A nanobody against mRNA interferase

The surface of mRNA interferase covered by this nanobody was a patch of beta strands and neighbouring loops, with exposed hydrophobic side chains set among acidic and basic ones. Every structure and binding outcome described here was computed, and none was measured in a laboratory.

Target sequence: MIRRGEIYYADLSPVKGSEQGGIRPVLIIQNDIGNKFSPTVIVAAVTAKIQKAKLLTHVEVKSSKKGLNKNSVILLEQIRTIDKQRLTDRVTVLDKKVMKEVDNSLKISLSLVTF

Starting nanobody: EVQVVESGGGLVQPGGSLRLSCAASGFTFSTGIRFMAWYRQAPGNQHERVAIISSSGKARYRDSVKGRFTISRDNAKNTGYLQMNSLKSEDTAVYYCATIVDYEDSDDYGNDYWGQGTQVTVSS

The predicted pose of the binder on its target:
Amino acid sequence: MIRRGEIYYADLSPVKGSEQGGIRPVLIIQNDIGNKFSPTVIVAAVTAKIQKAKLLTHVEVKSSKKGLNKNSVILLEQIRTIDKQRLTDRVTVLDKKVMKEVDNSLKISLSLVTF
Amino acid sequence: EVQVVESGGGLVQPGGSLRLSCAASGFTFSTGIRFMAWYRQAPGNQHERVAIISSSGKARYRDSVKGRFTISRDNAKNTGYLQMNSLKSEDTAVYYCATIVDYEDSDDYGNDYWGQGTQVTVSS
Repeated sequence: MIRRGEIYYADLSPVKGSEQGGIRPVLIIQNDIGNKFSPTVIVAAVTAKIQKAKLLTHVEVKSSKKGLNKNSVILLEQIRTIDKQRLTDRVTVLDKKVMKEVDNSLKISLSLVTF
Repeated sequence: EVQVVESGGGLVQPGGSLRLSCAASGFTFSTGIRFMAWYRQAPGNQHERVAIISSSGKARYRDSVKGRFTISRDNAKNTGYLQMNSLKSEDTAVYYCATIVDYEDSDDYGNDYWGQGTQVTVSS
């Protein structure tokens, strides 16, 4: 079962313009009721281009032996609903500390805070 | 300098079978091939993914080929295969192998490398 906080490889193609595309890691940000019952999931794109991570909607994740093999940035402004069939292998699960940062960046990205 | 070469295409009658091979070489980095995929393009159409297989062997298929096509890979040889059975005229296309490789030194995820394609023609 797919769970919130898991990272999968997914095919994000096709895309337009500055959208993040290709087969790449994505973070599952959808609630687990949706993850269980919906044919779709909501994801945030992951990139290894850390020198461009300058937004409050970006969450950095360090590489690890059993996780992402590159220092990475989760792009909470690059969120997308995709069919579950676009997901392939599970990479890792983010810990609660990182997911708290993700939650805060989502609130900023979606204007759910007065900041 | 990753190189990808497809082989095994040809002319076949409807109901026939073909096995495509995809040989990948030029890997000088430790991560290897994370995914191998087969795409096809018929004239006037966009590329469409037919099948994909992860390094752990997890495979997914386009609905129109499920039960007829089987993707597999030999990780030791960096070689992938597409067994195509019960071929139909609508399977006529150029078939491309794509490999997705995540080098430690690469700028980003999802670096893909494509072959030049192999023609599959299913004629009545």

Residues are numbered sequentially along each chain, not by an antibody scheme. At the start, the binder's CDR1 placed F35 against target Y9, I23 and T88, and its CDR2 serines hydrogen-bonded to target D89. In CDR3, D108 formed a salt bridge with target R24, while Y109 lay against target P25, T47, A48, L68 and K70. Each mutant was made from, and compared with, the best design so far, called the working design.

1. Carrying D112E, the binder was predicted to bind more strongly than the starting design. In CDR3, D112 had made no steady contact, and the longer glutamate only grazed target I23. Meanwhile, binder R60 lost its hydrogen bond to the backbone of target L87, and binder Y109 left target L68. These contacts did not explain the gain. E112 entered the working design.

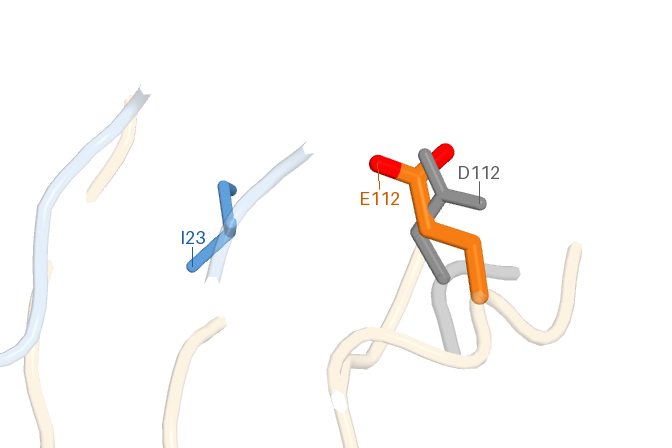
D112E beside target I23, with the old side chain in gray, the new one in orange and the target residue in blue. Dashes in these pictures mark polar contacts in a single prediction; the text follows the consensus of the predictions, so the two can differ.

2. The set T31I, S106P, D107N and D108E stood far below the working design in the prediction. Binder T31 and D107 had been peripheral, but S106 had hydrogen-bonded to target K70, and D108 had engaged target R24, T47, A48 and K49. The mutant could not be placed reliably, so its contacts were unknown. Proline lacks both serine's hydroxyl and its backbone NH and may have disturbed CDR3, although no single mutation could be blamed. None was kept.

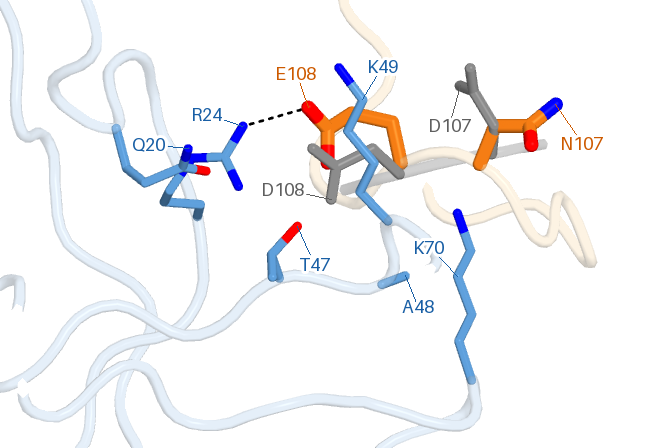
D108E and D107N with target Q20, R24, T47, A48, K49 and K70.

3. Checked in silico, D107N alone made little difference. Aspartate and asparagine both just brushed target A48 and K49, suggesting that this CDR3 charge mattered little and that D107N alone had not caused the previous loss. The working design retained D107.

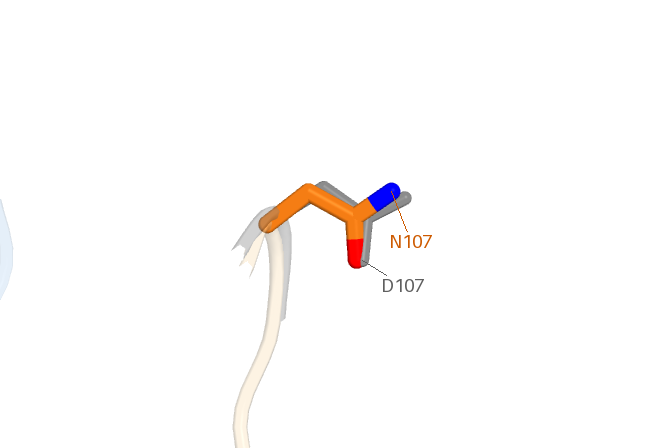
D107N, with no target residue near enough to be drawn.

4. For the mutant with F35M, S56K, D108S and Y109A, predicted binding was far weaker than that of the working design. The mutations removed the binder rings lying on target Y9 and P25, the serine hydroxyl at position 56 that bonded to target D89, and the charge paired with target R24. No dependable pose emerged. Losing packing and polar contacts together was a plausible cause, and the set was discarded.

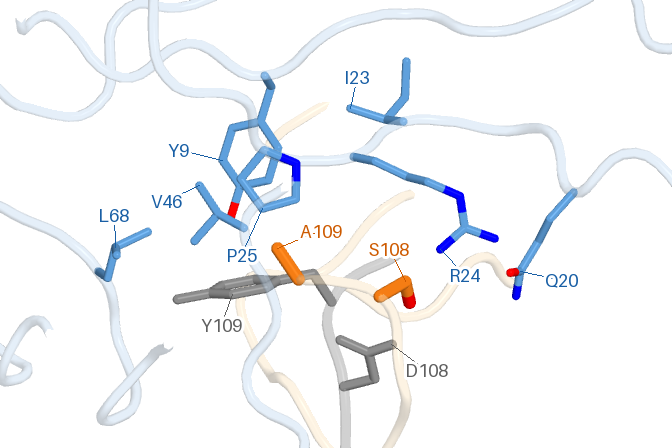
Y109A and D108S with target Y9, I23, R24, P25, V46 and L68.

5. When D102P was assessed, the modelled binder performed far worse than the working design. Binder D102 had hydrogen-bonded to target Y9 and, through its backbone, to target N69. The mutant's placement was uncertain, but proline has no carboxylate and restricts the backbone, so it may have cost both bonding and CDR3 shape. D102 stayed.

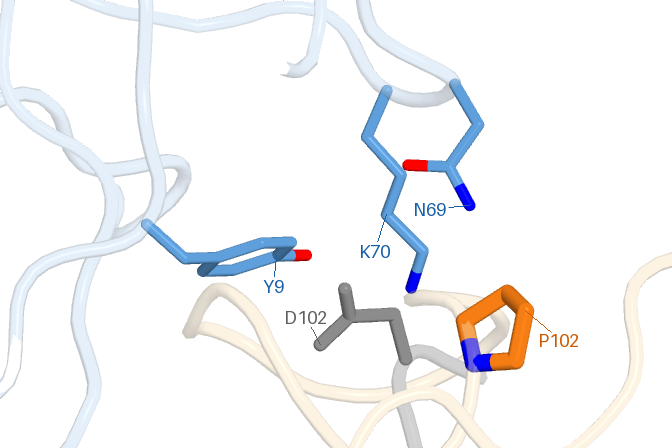
D102P with target Y9, N69 and K70.

6. Carrying E112L, the binder formed a weaker predicted interaction than the working design. The glutamate had only skimmed target I23, and leucine found no lasting partner, so the added hydrophobicity brought no packing. So small a change in contacts did not account for the loss. E112 was retained.

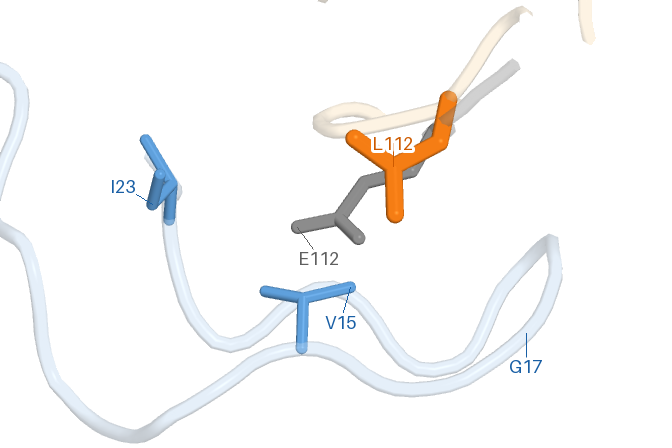
E112L with target V15, G17 and I23.

7. S54R underperformed the working design in the prediction. In CDR2, S54 had hydrogen-bonded to target D89. Arginine could in principle pair with that aspartate, but the mutant had no trustworthy pose. Perhaps the long side chain did not fit where a short hydroxyl already reached. Serine stayed.

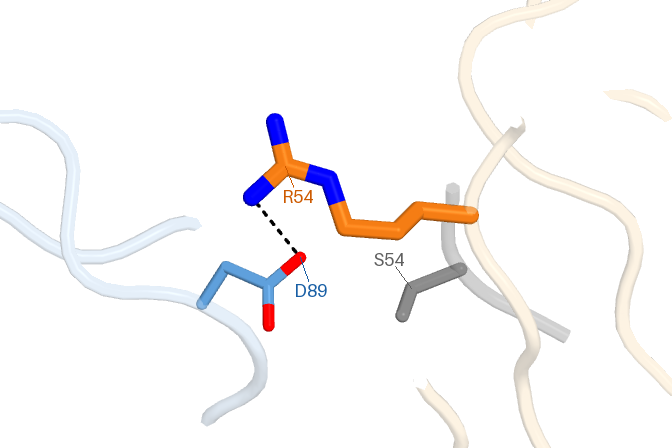
S54R with target D89.

8. Checked in silico, I100V, D108K and Y109F together looked like a large downgrade, with no reliable placement on the target. Valine shortened a side chain resting on target I23, lysine put a positive charge where aspartate had paired with target R24, and phenylalanine removed the hydroxyl bonded to target S72. Repulsion from target R24 and K49 was a reasonable suspicion, but these CDR3 mutations were not separated. All were dropped.

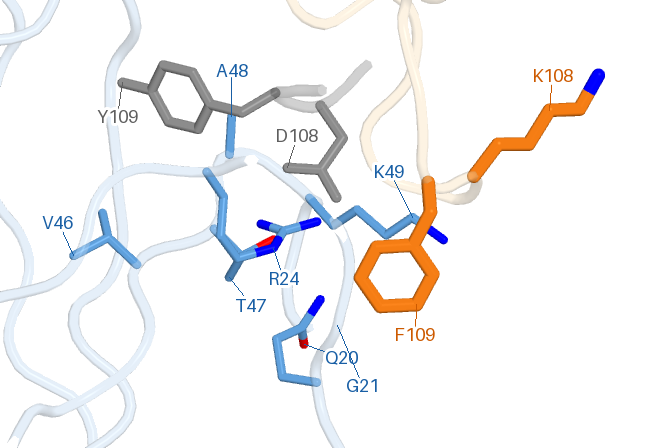
Y109F and D108K laid onto the earlier design's pose, with target R24, V46, T47, A48 and K49.

9. For the K58R mutant, computed binding was on par with that of the working design. The CDR2 lysine had rested against target T88, whereas arginine kept the charge but made only glancing contact. That packing appeared to be a minor contribution, and K58 stayed.

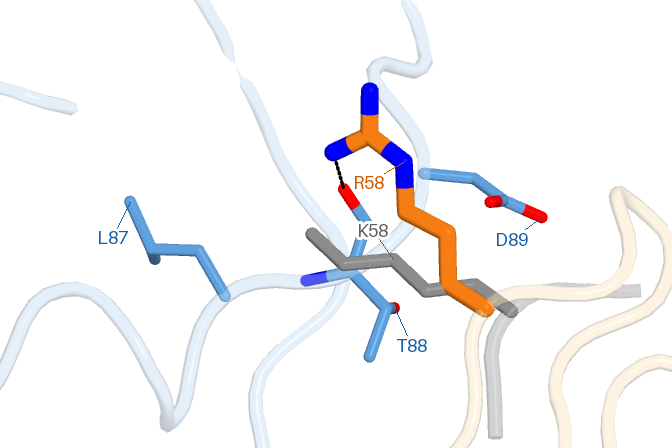
K58R with target L87, T88 and D89.

10. Assessed with F35L, S56M, R60F and D107Y, the binder was predicted to fall short of the working design. It gave up the ring against target Y9, I23 and T88, along with the polar side chains bonded to target D89 and the backbone of target Q85. Binder D107 had made only marginal contact. The pose was too uncertain to show what the more hydrophobic replacements did, and none was kept.

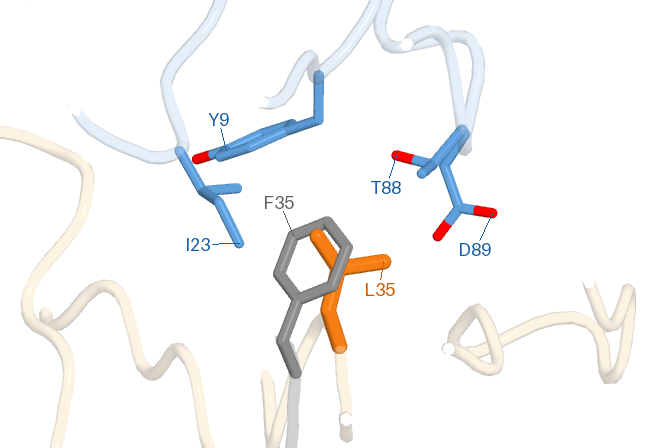
F35L with target Y9, I23, T88 and D89.

11. Carrying S55L, Y109F and G110F, the binder formed a stronger predicted interaction than the working design. Binder L55 still bonded to target D89, using its backbone. Binder F109 lost the tyrosine's hydrogen bonds to target K70 and S72 but sat against P25, V46, T47 and A48. Where glycine had hardly reached target I23, binder F110 covered both I23 and Y9. Elsewhere, binder I100 left target I23, and binder D102 lost its bonds to target Y9 and N69. New hydrophobic burial may have outweighed these losses, though the credit belonged to the set. All three were carried forward.

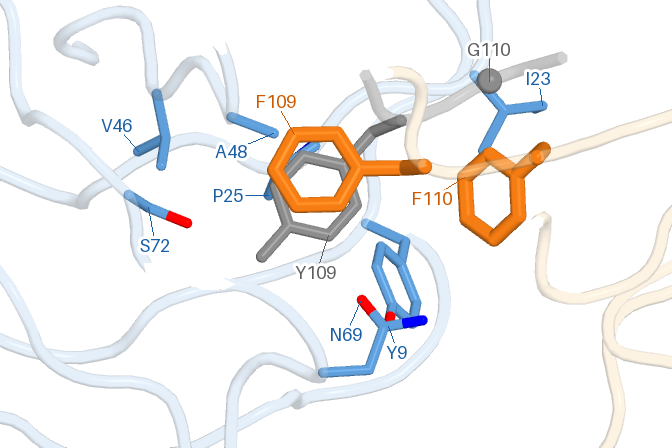
Y109F and G110F with target Y9, I23, P25, V46, A48, N69 and S72.

12. D108E outperformed the working design in the prediction. By this stage binder D108 had lost its original contacts and merely grazed target K70. Glutamate, one methylene longer, formed a salt bridge with target K49, which probably explained the gain. The same mutation had been part of the much weaker mutant 2, a reminder that a group's result need not apply to each member in every background. E108 was adopted.

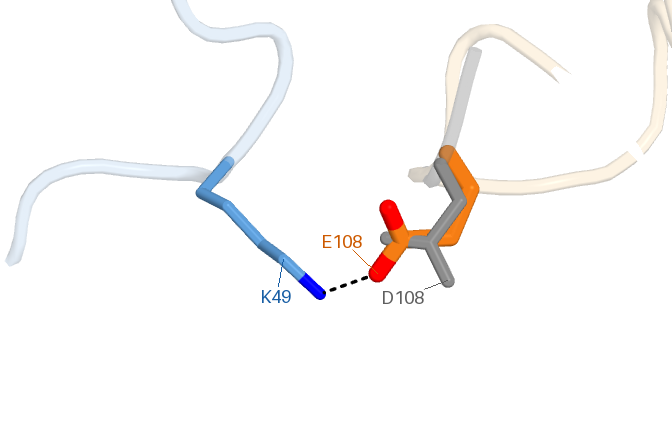
D108E with target K49.

13. Checked in silico, G32I, I52L, Y103S and D107N together looked like an upgrade. In CDR2, L52 kept isoleucine's contact with target I23 and also reached target D11. Binder position 32 still had no steady partner, and S103 preserved a backbone bond to target K70 that needed no ring. Binder N107 gave up the salt bridge that D107 had by then formed with target K49. Binder D102 bonded to target N69, D105 took over backbone bonding to target K70 from E104 and S106, and R34 stopped packing against target Y9. The gain could not be assigned to one mutation, and all four joined the working design.

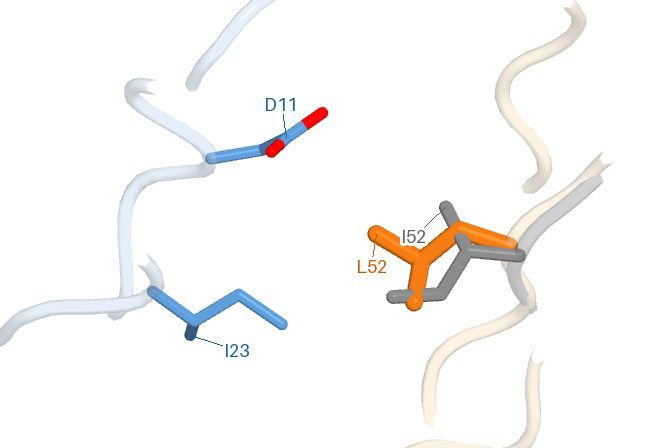
I52L with target D11 and I23.

14. For the mutant with L55A, N107D and F109Y, predicted binding matched that of the working design. Binder A55 kept the backbone bond to target D89, and D107 regained the salt bridge to target K49. Binder Y109 hydrogen-bonded to target T47, A48 and S72 but lost contact with V46 and L68. Polar gains may have offset packing losses, since polar groups must shed water to bond. The working design was unchanged.

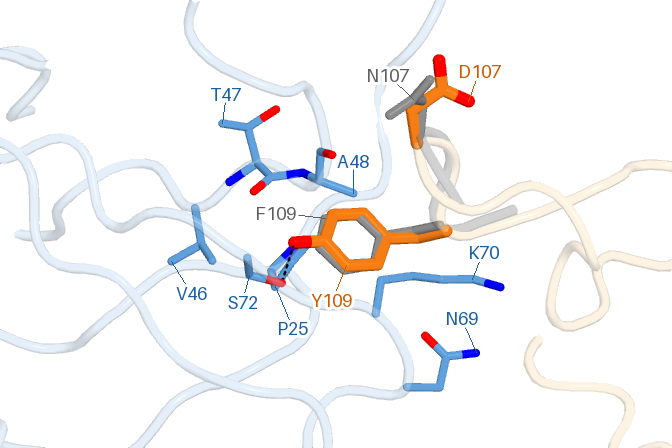
F109Y and N107D with target P25, V46, T47, A48, N69, K70 and S72.

15. Assessed with F35A, L52F and F109D, the modelled binder did far worse than the working design. Its pose shifted. Binder A35 lost the ring's contacts with target Y9, I23 and T88, although F52 now lay against the latter two. Binder D109 left the hydrophobic patch at target P25, V46 and L68 and paired with target R24. The new contacts apparently could not replace the aromatic packing at 35 and 109, and the set was rejected.

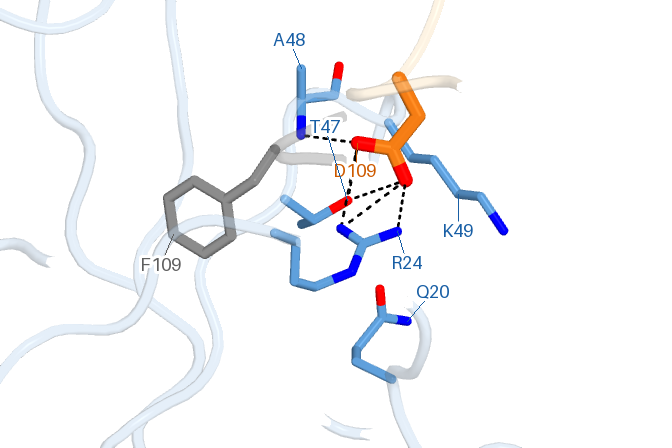
F109D, with the old binder laid onto the new pose, beside target Q20, R24, T47, A48 and K49.

16. Carrying S106E, the binder was expected to bind about as well as the working design. Serine by now only brushed target A48 and K70, and glutamate did the same, forming no salt bridge despite the nearby lysine. S106 stayed.

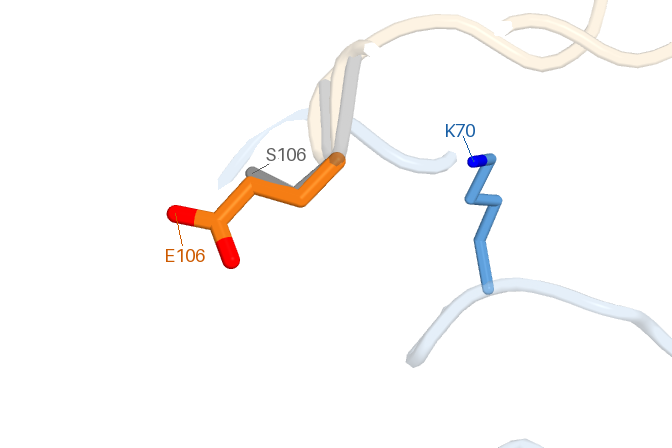
S106E with target K70.

17. The set S54G, R60Y, N107E and F110Y stood far below the working design in predicted binding. Binder G54 lost the hydrogen bond to target D89. Binder R60 had formed a salt bridge with target D11 and bonded to the backbone of target Q85, whereas tyrosine turned to target T88 and D89. Binder Y110 no longer covered target Y9 and scarcely reached I23. Binder E107 gained contacts with target K49 and I50, apparently too little to compensate. None was kept.

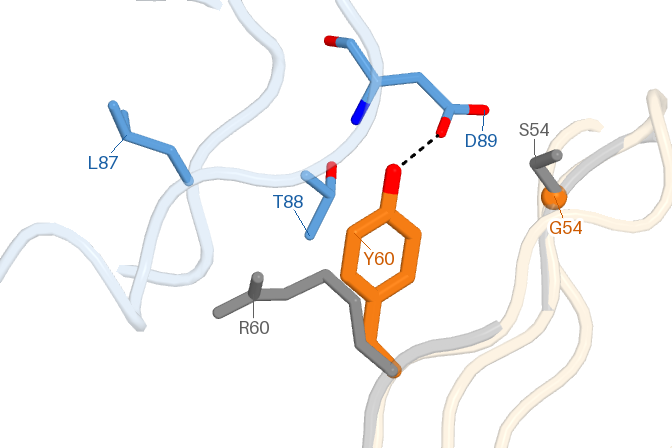
R60Y and S54G, with the old binder laid onto the new pose, beside target L87, T88 and D89.

18. Checked in silico, R34M, R60S, D105E and E112S together looked like a large downgrade. Binder positions 34 and 112 lost only faint contacts, and E105 kept the backbone bond to target K70. Binder S60 lost arginine's hold on target D11, Q85 and R86. As in mutant 17, binder R49, L52 and L55 also lost contacts with target S13, D11 and D89, respectively. The shared pattern pointed to R60 without isolating it, and replacing E112 had also hurt before. The set was discarded.

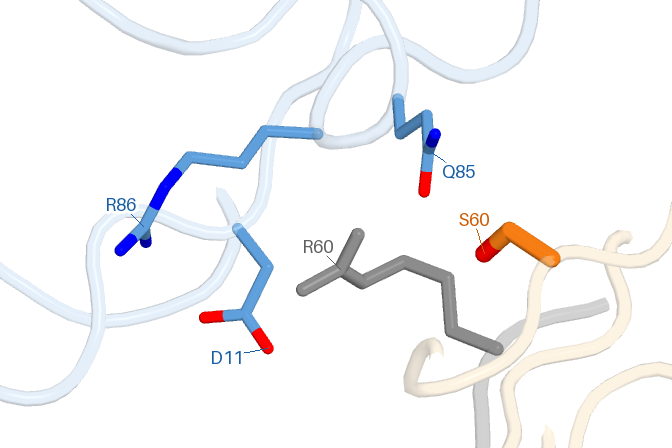
R60S with target D11, Q85 and R86.

The best design overall was mutant 13, which carried G32I, I52L, S55L, Y103S, D107N, D108E, Y109F, G110F and D112E. It was predicted to bind far better than the starting nanobody, and its interface was modelled with confidence.

Final sequence: EVQVVESGGGLVQPGGSLRLSCAASGFTFSTIIRFMAWYRQAPGNQHERVALISLSGKARYRDSVKGRFTISRDNAKNTGYLQMNSLKSEDTAVYYCATIVDSEDSNEFFNEYWGQGTQVTVSS

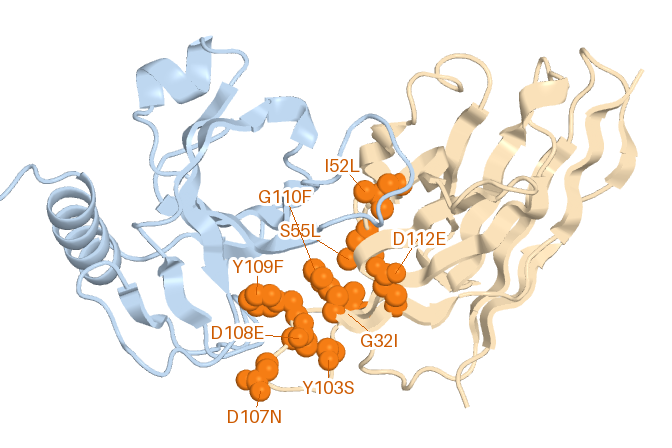
The final complex, with the target in pale blue, the binder in pale orange and side chains that differ from the start as orange spheres.

The predictions favored aromatic cover for the target's hydrophobic surface: binder F35 and F110 over target Y9 and I23, supported by binder L52, and binder F109 against target P25, V46 and L68. Tyrosine at 109 was also tolerated in one combination. Around these rings, they favored polar groups of suitable reach: binder S54 and S56 at target D89, binder R49 and R60 at target D11, and binder E108 at target K49. Glutamate was preferred at binder 112, for reasons the contacts left open, while binder positions 55, 58, 106 and 107 allowed some variation.

The predictions disfavored proline at binder 102, arginine at 54 and leucine at 112, each tested alone. With less certainty, because the mutations came in groups, they also argued against removing the rings at 35 and 109, replacing R60, or putting a positive charge at 108.